# Improving a Minibinder Against an Lrp/AsnC Family Regulator

The target is a transcriptional regulator of the Lrp/AsnC family from Alphaproteobacteria, and the sequence used may be a single domain of it.

Target sequence: MRAVFVQLQCQPGKTYEVADALFEREIVSELYSTSGEYDLLMKIYIDTEDDIGKFINEHVANVPGIVRSLTTLTFRAF

Starting minibinder: SNNYAGLSDEEYLKIIEEHQEVVRQLRRLPETPGFREEAGRLLVRLKEKFENFDKAWRGLKAKKKPNEKVYVKFEQALASSQYVHGRIMELLQ

A model of the two together, with the target as the first chain:
Amino acid sequence: MRAVFVQLQCQPGKTYEVADALFEREIVSELYSTSGEYDLLMKIYIDTEDDIGKFINEHVANVPGIVRSLTTLTFRAF
Amino acid sequence: SNNYAGLSDEEYLKIIEEHQEVVRQLRRLPETPGFREEAGRLLVRLKEKFENFDKAWRGLKAKKKPNEKVYVKFEQALASSQYVHGRIMELLQ
């Protein structure tokens, strides 16, 4: 499995509703509110054999209240 | 007493699923009259399932080569459980 980090920009006032929906999907390993242009930083795991873009579209991007996202792949944990 | 480090992957996943079934019931509990009584019952049941869940989690972490997918499922189950528990406690205040 590969760790993937997703930064989420949420519609104003919708950050907690987005967090609720993400936890309901039982894919969240870690979730933080953040400063800057994004509102949330999420850690998930995706099977290395799976299409990452498809996984994000099916499980993350369709959550109501997300304006945009930035996906950061990882290669190795130290 | 039980050898939780010796469980199969399917046995770990079953323990996770039994725990998560209660977490989902808590999450979906409607805020109608009787919510406090129903939440209380489900929280007791969650505590009962958590005893087995916690032992299994500790057992998995003691293995030399734990299955990574099972390990991640435990982490995600715990994260969702802590989130739902916190929400329920806020609603009970």

The structures here are computed models, and each outcome is a predicted change in binding, not a measured one.

## Binder helix 1 at the target's D20 and E24

The first variant carried three substitutions: Q to L at position 20, R to E at position 27 and E to Q at position 75. By the model, it was far less likely to bind than the starting design, which remained the best design so far. In that design, R27 on binder helix 1 formed a salt bridge with target E24 and a hydrogen bond to the backbone of target D20. Q20 and E75 made only slight contacts. The model found no reliable placement for the variant. Putting a negative charge at position 27, opposite an acidic residue, probably hurt, but the three changes were not tested apart.

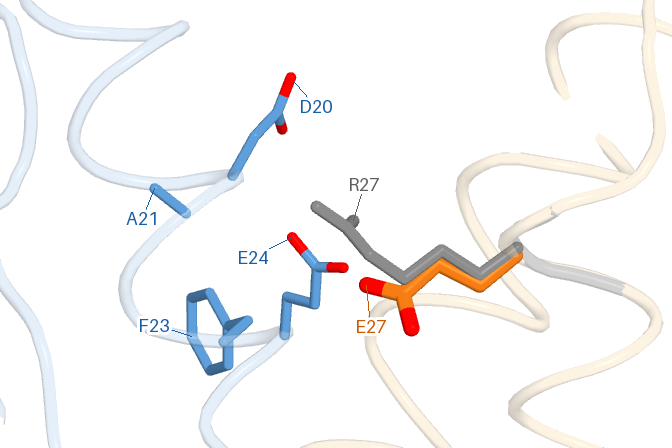
R to E at position 27, with the old side chain in gray, the new one in orange and target residues D20, A21, F23 and E24 in blue, drawn on the earlier design's pose. Only one of the repeated predictions is pictured each time, with dashes for its possible hydrogen bonds; the text counts only contacts that most of the models share.

## Position 83 and binder helix 2

The next variant changed Y to N at position 83, on binder helix 3. Its predicted affinity increased, and it became the best design so far. Y83 had hydrogen bonded to target D20 and packed against D20 and F23. N83 kept the hydrogen bond and the F23 contact. Elsewhere, binder R45 on helix 2 gained salt bridges with D20 and E24, while R24 and R27 on helix 1 gave up contacts. The gain may therefore owe more to this shift toward helix 2 than to asparagine's own contacts.

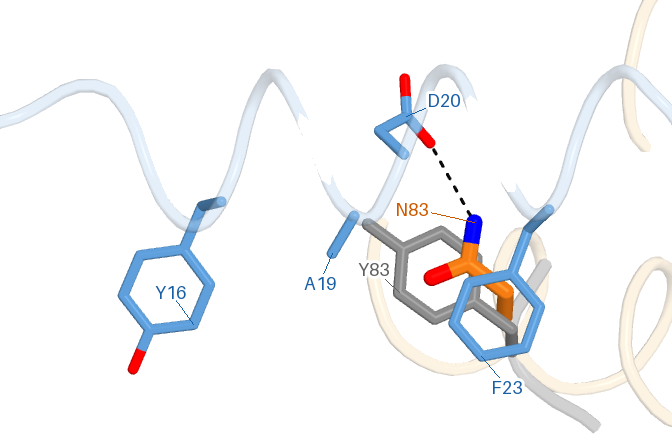
Y to N at position 83, near target residues Y16, A19, D20 and F23.

On helix 2 of that design, K to M at position 49 was tried alone. Predicted affinity decreased sharply, so the substitution was dropped. K49 had formed salt bridges with target E24 and E26 and a hydrogen bond to the backbone of E24. M49 only packed against E26. Methionine is uncharged, and the loss of charge pairing with two acidic residues is the likely reason.

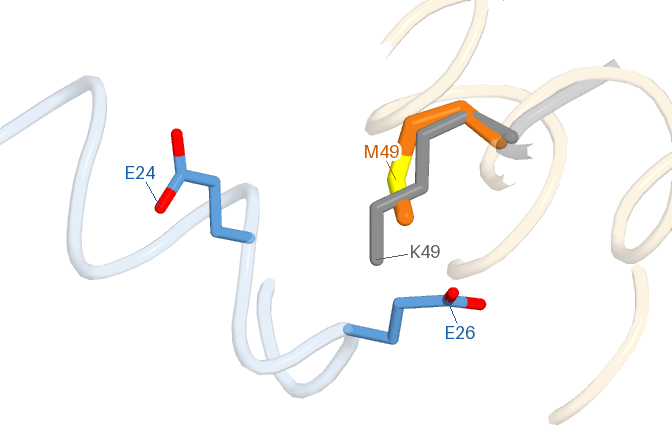
K to M at position 49, beside target residues E24 and E26.

## Binder helix 3 along F23

Three substitutions on helix 3 came next: E to S at position 75, A to L at position 79, and N back to Y at position 83. The variant was far less likely to bind, by the model, and the N83 design stayed the best so far. E75 had hydrogen bonded to target S29, and S75 made no steady contact. L79 added packing on V28 to the F23 contact that A79 already had. Y83 packed on D20 and F23 but lost the hydrogen bond to D20. R45 also released both its acidic partners. Lost polar contacts seem to have outweighed the added packing, though no single change can be blamed.

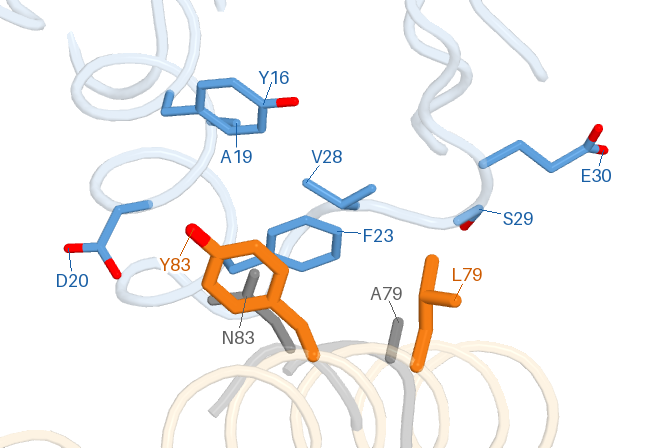
N to Y at position 83 and A to L at position 79, with target residues Y16, A19, D20, F23, V28, S29 and E30.

Another variant combined E to T at position 48, N to I at position 52 and E to D at position 68. Predicted affinity again fell by a large margin, and nothing was carried forward. In the best design so far, N52 on helix 2 hydrogen bonded to target E26, E68 on helix 3 hydrogen bonded to the backbone of target M1, and E48 sat near E24, a pairing of like charges. The model gave no dependable pose. Isoleucine cannot replace the polar contact of N52, which may have contributed, but the changes came together.

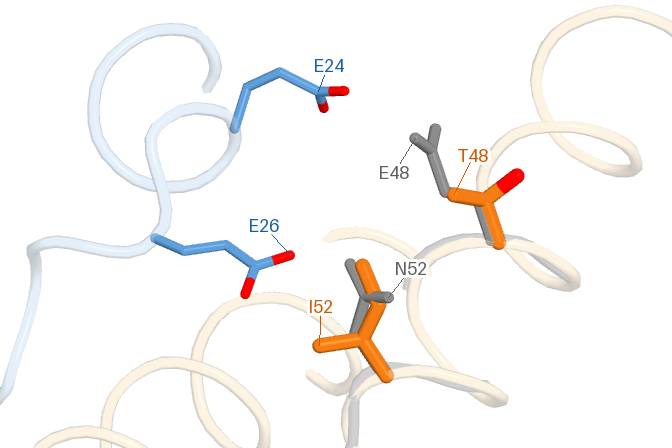
N to I at position 52 and E to T at position 48, near target residues E24 and E26, drawn on the earlier design's pose.

N to P at position 52, A to V at position 79 and N to Q at position 83 were then tested together. This variant was far less likely to bind, by the model, and the best design so far was unchanged. N52 and N83 had supplied hydrogen bonds to target E26 and D20, while A79 packed on F23. No trustworthy pose emerged. Proline tends to disrupt helices, so its place within helix 2 is a plausible cause, though not an isolated one.

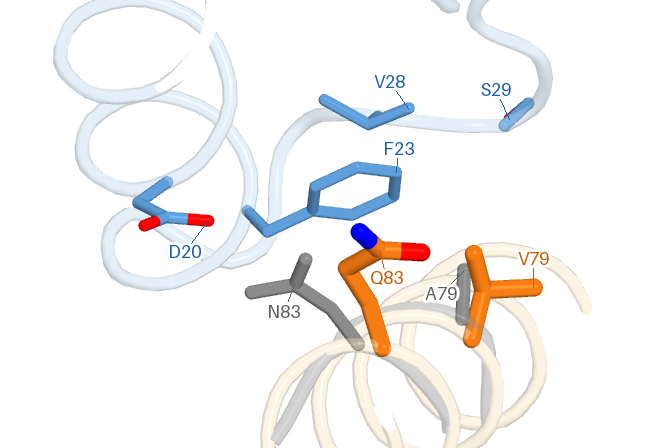
A to V at position 79 and N to Q at position 83, with target residues D20, F23, V28 and S29.

## The target's I27 to S29 stretch

One substitution, Q to E at position 76 on helix 3, was made alone. Predicted affinity dropped steeply, and Q76 was kept. Its side chain had hydrogen bonded to the backbone of target I27 and to S29, while packing on I27 and V28. With E76, the model no longer settled on a clear pose. The two side chains are similar in size, so the added negative charge, close to target E26, is the likely problem.

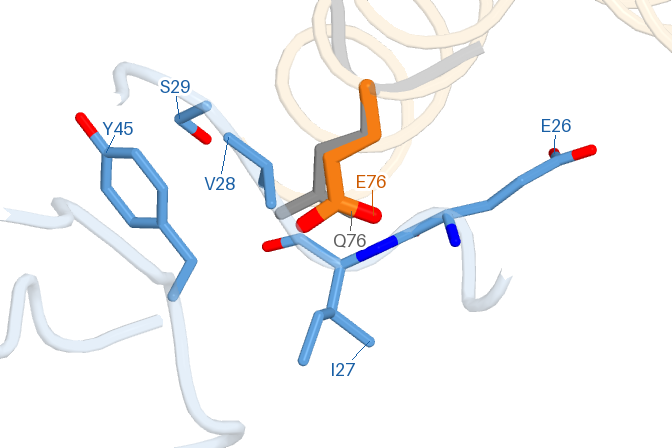
Q to E at position 76, with target residues E26, I27, V28, S29 and Y45, drawn on the earlier design's pose.

## Binder helix 3 at D20 and F23

The following variant had S to Y at position 81, N to W at position 83 and I to A at position 88, all on helix 3. It was more likely to bind, by the model, and replaced the N83 design as the best so far. Positions 81 and 88 made no steady target contact before or after. W83 kept the hydrogen bond to target D20 and packed on A19, D20 and F23, where N83 had packed on F23 alone. The broader aromatic surface probably helped, although the other two changes were not separated from it.

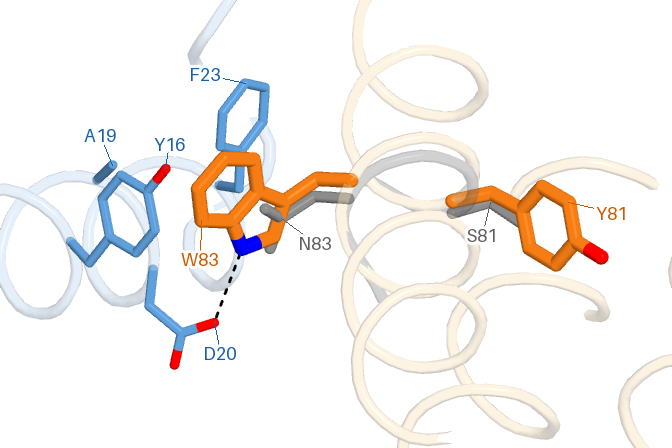
N to W at position 83 and S to Y at position 81, near target residues Y16, A19, D20 and F23.

## Binder helix 2 facing E24 and E26

Built on the W83 design, the next variant joined K to E at position 49, N to Q at position 52 and K to Y at position 69. It was far less likely to bind, by the model, and was set aside. K49 had bridged target E24 and E26, N52 had hydrogen bonded to E26, and K69 on helix 3 had paired with target D47 and packed on M1. The variant had no well-defined pose. Reversing the charge at position 49 would be expected to repel both glutamates, but its share of the loss is unknown.

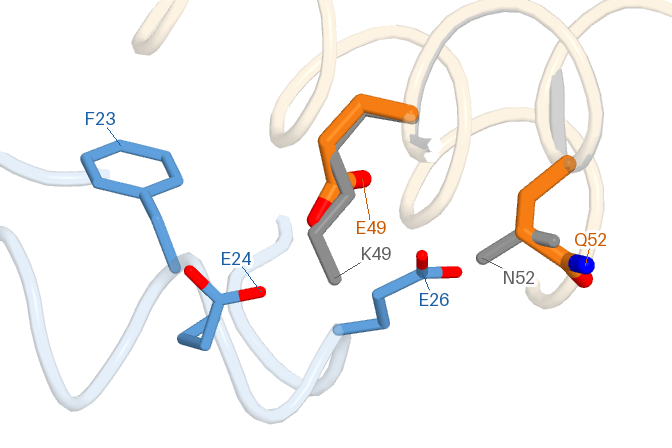
K to E at position 49 and N to Q at position 52, with target residues F23, E24 and E26, drawn on the earlier design's pose.

N to W at position 52 was tested alone. Predicted affinity was essentially unchanged, and the W83 design was retained. W52 had no steady target contact, whereas N52 had hydrogen bonded to E26. Meanwhile, R45 lost its salt bridges, and Q20 and R24 on helix 1 took up contacts with E26. These new contacts may have offset the losses.

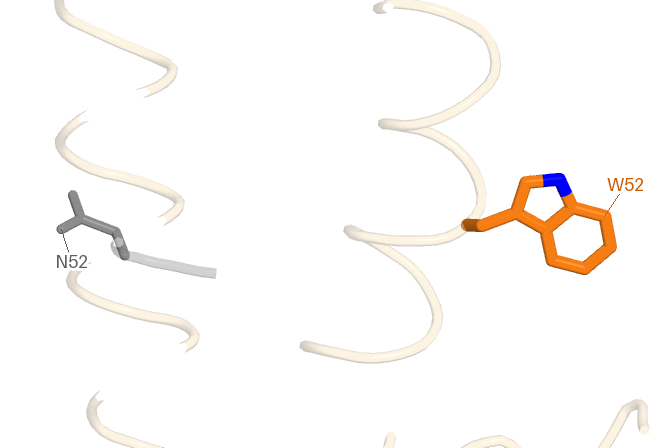
N to W at position 52, with the old binder laid onto the new pose and no target residue close enough to be drawn.

R to F at position 45, E to V at position 48 and E to D at position 68 formed the next variant. Its predicted affinity decreased, and the best design so far stood. R45 had held salt bridges with target D20 and E24, while F45 only packed on E24. V48 removed the like-charge contact with E24, and D68 kept the hydrogen bond to the backbone of M1. Losing the positive charge at position 45 is the likeliest explanation, but the changes were made together.

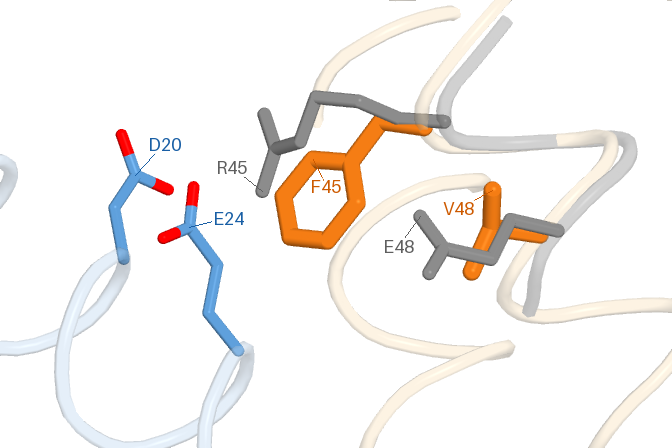
R to F at position 45 and E to V at position 48, beside target residues D20 and E24.

A further variant combined K to E at position 69, A to L at position 77 and S to E at position 80, all on helix 3. By the model, it was far less likely to bind, and it was not kept. K69 had paired with target D47, and S80 had hydrogen bonded to the backbone of F23 and packed on E26. A77 made only a marginal contact with E26. No firm pose was found. Two new negative charges near acidic target residues probably counted against it, though A77L may also have played a part.

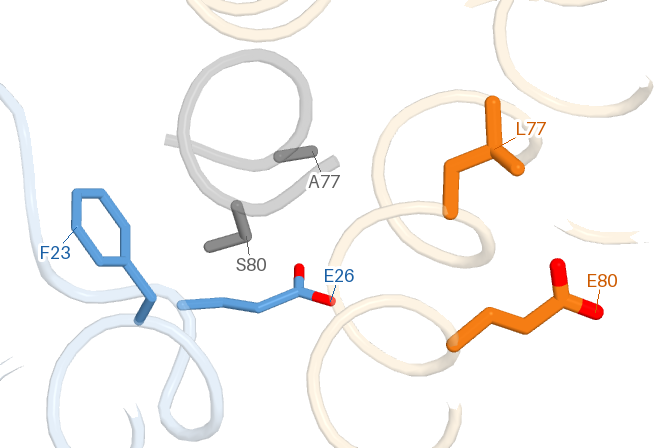
S to E at position 80 and A to L at position 77, near target residues F23 and E26, drawn on the earlier design's pose.

K to L at position 49 was then tried alone. Predicted affinity decreased, and K49 stayed. L49 packed on target E26 but lost the salt bridges with E24 and E26 and the hydrogen bond to the backbone of E24. As with methionine, an uncharged side chain probably could not make up for the missing lysine charge.

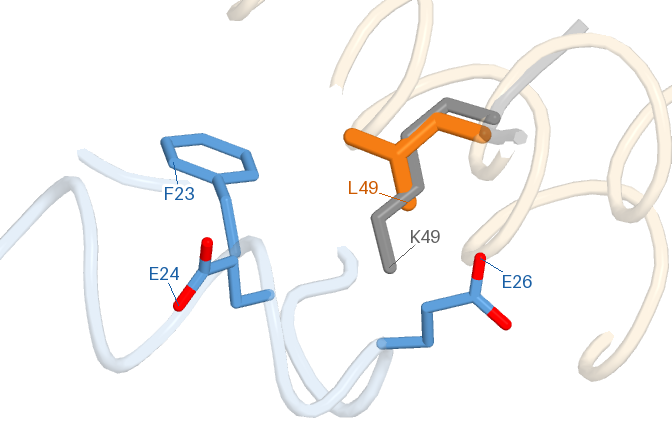
K to L at position 49, with target residues F23, E24 and E26.

## Binder helix 3 from Y45 to D20

Next came S to E at position 1, Q to W at position 76 and S to N at position 80. The variant was far less likely to bind, by the model, and the best design so far did not change. W76 kept the hydrogen bonds to S29 and the backbone of I27 and added packing on target E26 and Y45, so its own contacts do not explain the loss. N80 lost the hydrogen bond to the backbone of F23, E1 lost a slight contact with K43 and Y45, and R45 let go of D20 and E24. The bulkier tryptophan may have shifted the binder, but that remains uncertain.

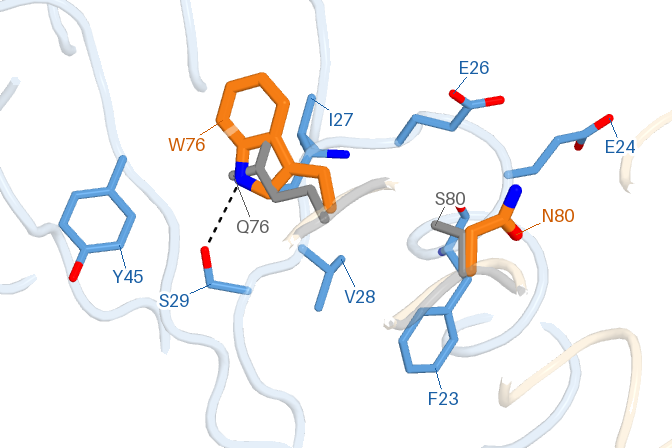
Q to W at position 76 and S to N at position 80, with target residues F23, E24, E26, I27, V28, S29 and Y45.

W to Y at position 83 was tested by itself. Predicted affinity decreased, and W83 was kept. Y83 retained the hydrogen bond to target D20 and the packing on D20 and F23, but lost the contact with A19. R87 gained a salt bridge with D20, which evidently did not compensate. Tyrosine's smaller aromatic surface is a reasonable explanation.

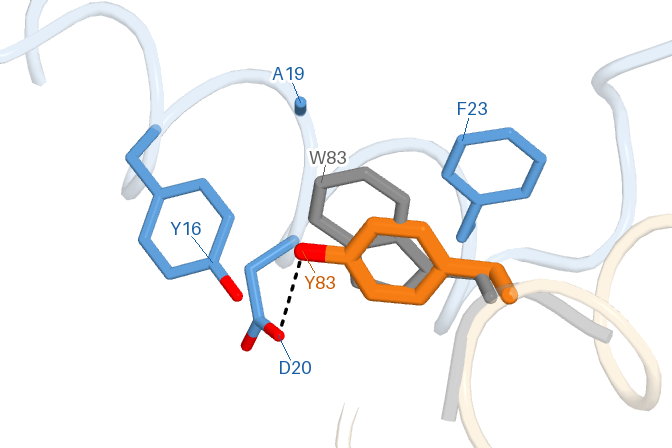
W to Y at position 83, near target residues Y16, A19, D20 and F23.

A to V at position 79 was also made alone. It left predicted affinity about the same, so the best design so far was not replaced. V79 packed more firmly on target F23, while Q76 lost its packing on V28 and S29. The small gain and small loss may have cancelled out.

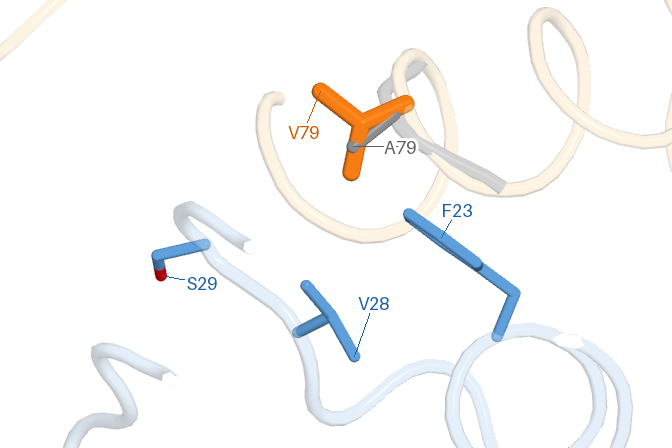
A to V at position 79, with target residues F23, V28 and S29.

The last variant joined R to K at position 45, E to K at position 68 and R to Q at position 87. It was about as likely to bind, by the model, as the best design so far, which was kept. K45 held the salt bridge with E24 but not the one with D20. K68 exchanged a hydrogen bond to the backbone of M1 for packing on Y45, and Q87 gained a hydrogen bond to D20. Keeping a positive charge at position 45 may have helped to limit the loss.

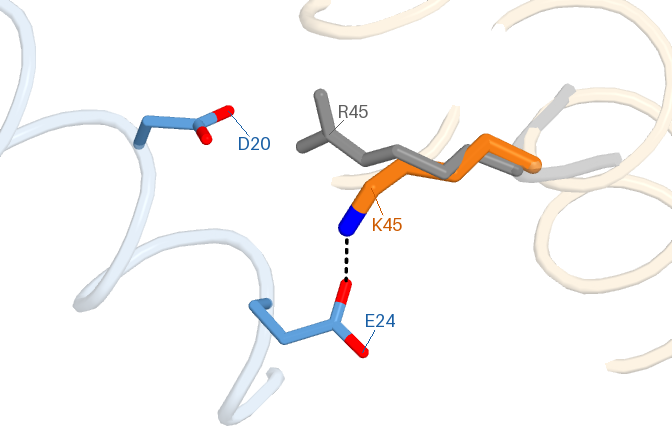
R to K at position 45, beside target residues D20 and E24.

The overall best was therefore the W83 design, which also carries Y81 and A88. By the model, it is far more likely to bind than the starting design.

Final minibinder: SNNYAGLSDEEYLKIIEEHQEVVRQLRRLPETPGFREEAGRLLVRLKEKFENFDKAWRGLKAKKKPNEKVYVKFEQALASYQWVHGRAMELLQ

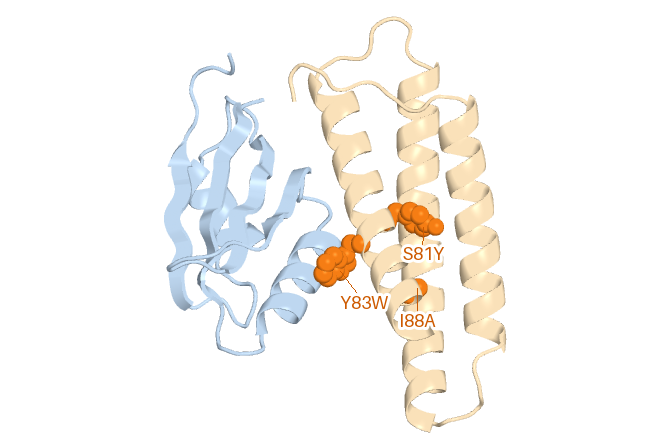
The whole final complex, with the target in pale blue, the binder in pale orange and the side chains that differ from the start as orange spheres.

## What this target wants from a binder

The predictions favor positive charge on helix 2, facing the target's acidic D20, E24 and E26. The clearest case is position 49, where lysine outperformed both methionine and leucine in single tests. Position 45 seems to want a positive charge too, since lysine was tolerated and phenylalanine was not, but both came with other changes. N52 hydrogen bonds to E26, yet tryptophan alone cost nothing overall, so asparagine is not strictly required.

On helix 3, position 83 favors a large aromatic side chain that can also hydrogen bond to D20. Tryptophan beat tyrosine directly. Size is not the whole story, because asparagine beat tyrosine in the starting design, where the binding pose also shifted. Position 76 favors a neutral side chain that hydrogen bonds to S29 and the backbone of I27, and glutamate there is best avoided. Position 79, against F23, accepts alanine or valine.

Near M1, Y45 and D47, the modelled interface relies on K69, V72 and E68. K69 was replaced only in combinations that did poorly, V72 was never varied, and E68 was replaced by lysine without a clear penalty in a mixed variant. S80, which reaches the backbone of F23, was likewise changed only alongside other positions. The broad caution is against adding negative charge opposite the target's acidic residues, and against trading a charged or hydrogen-bonding contact for greasy bulk alone.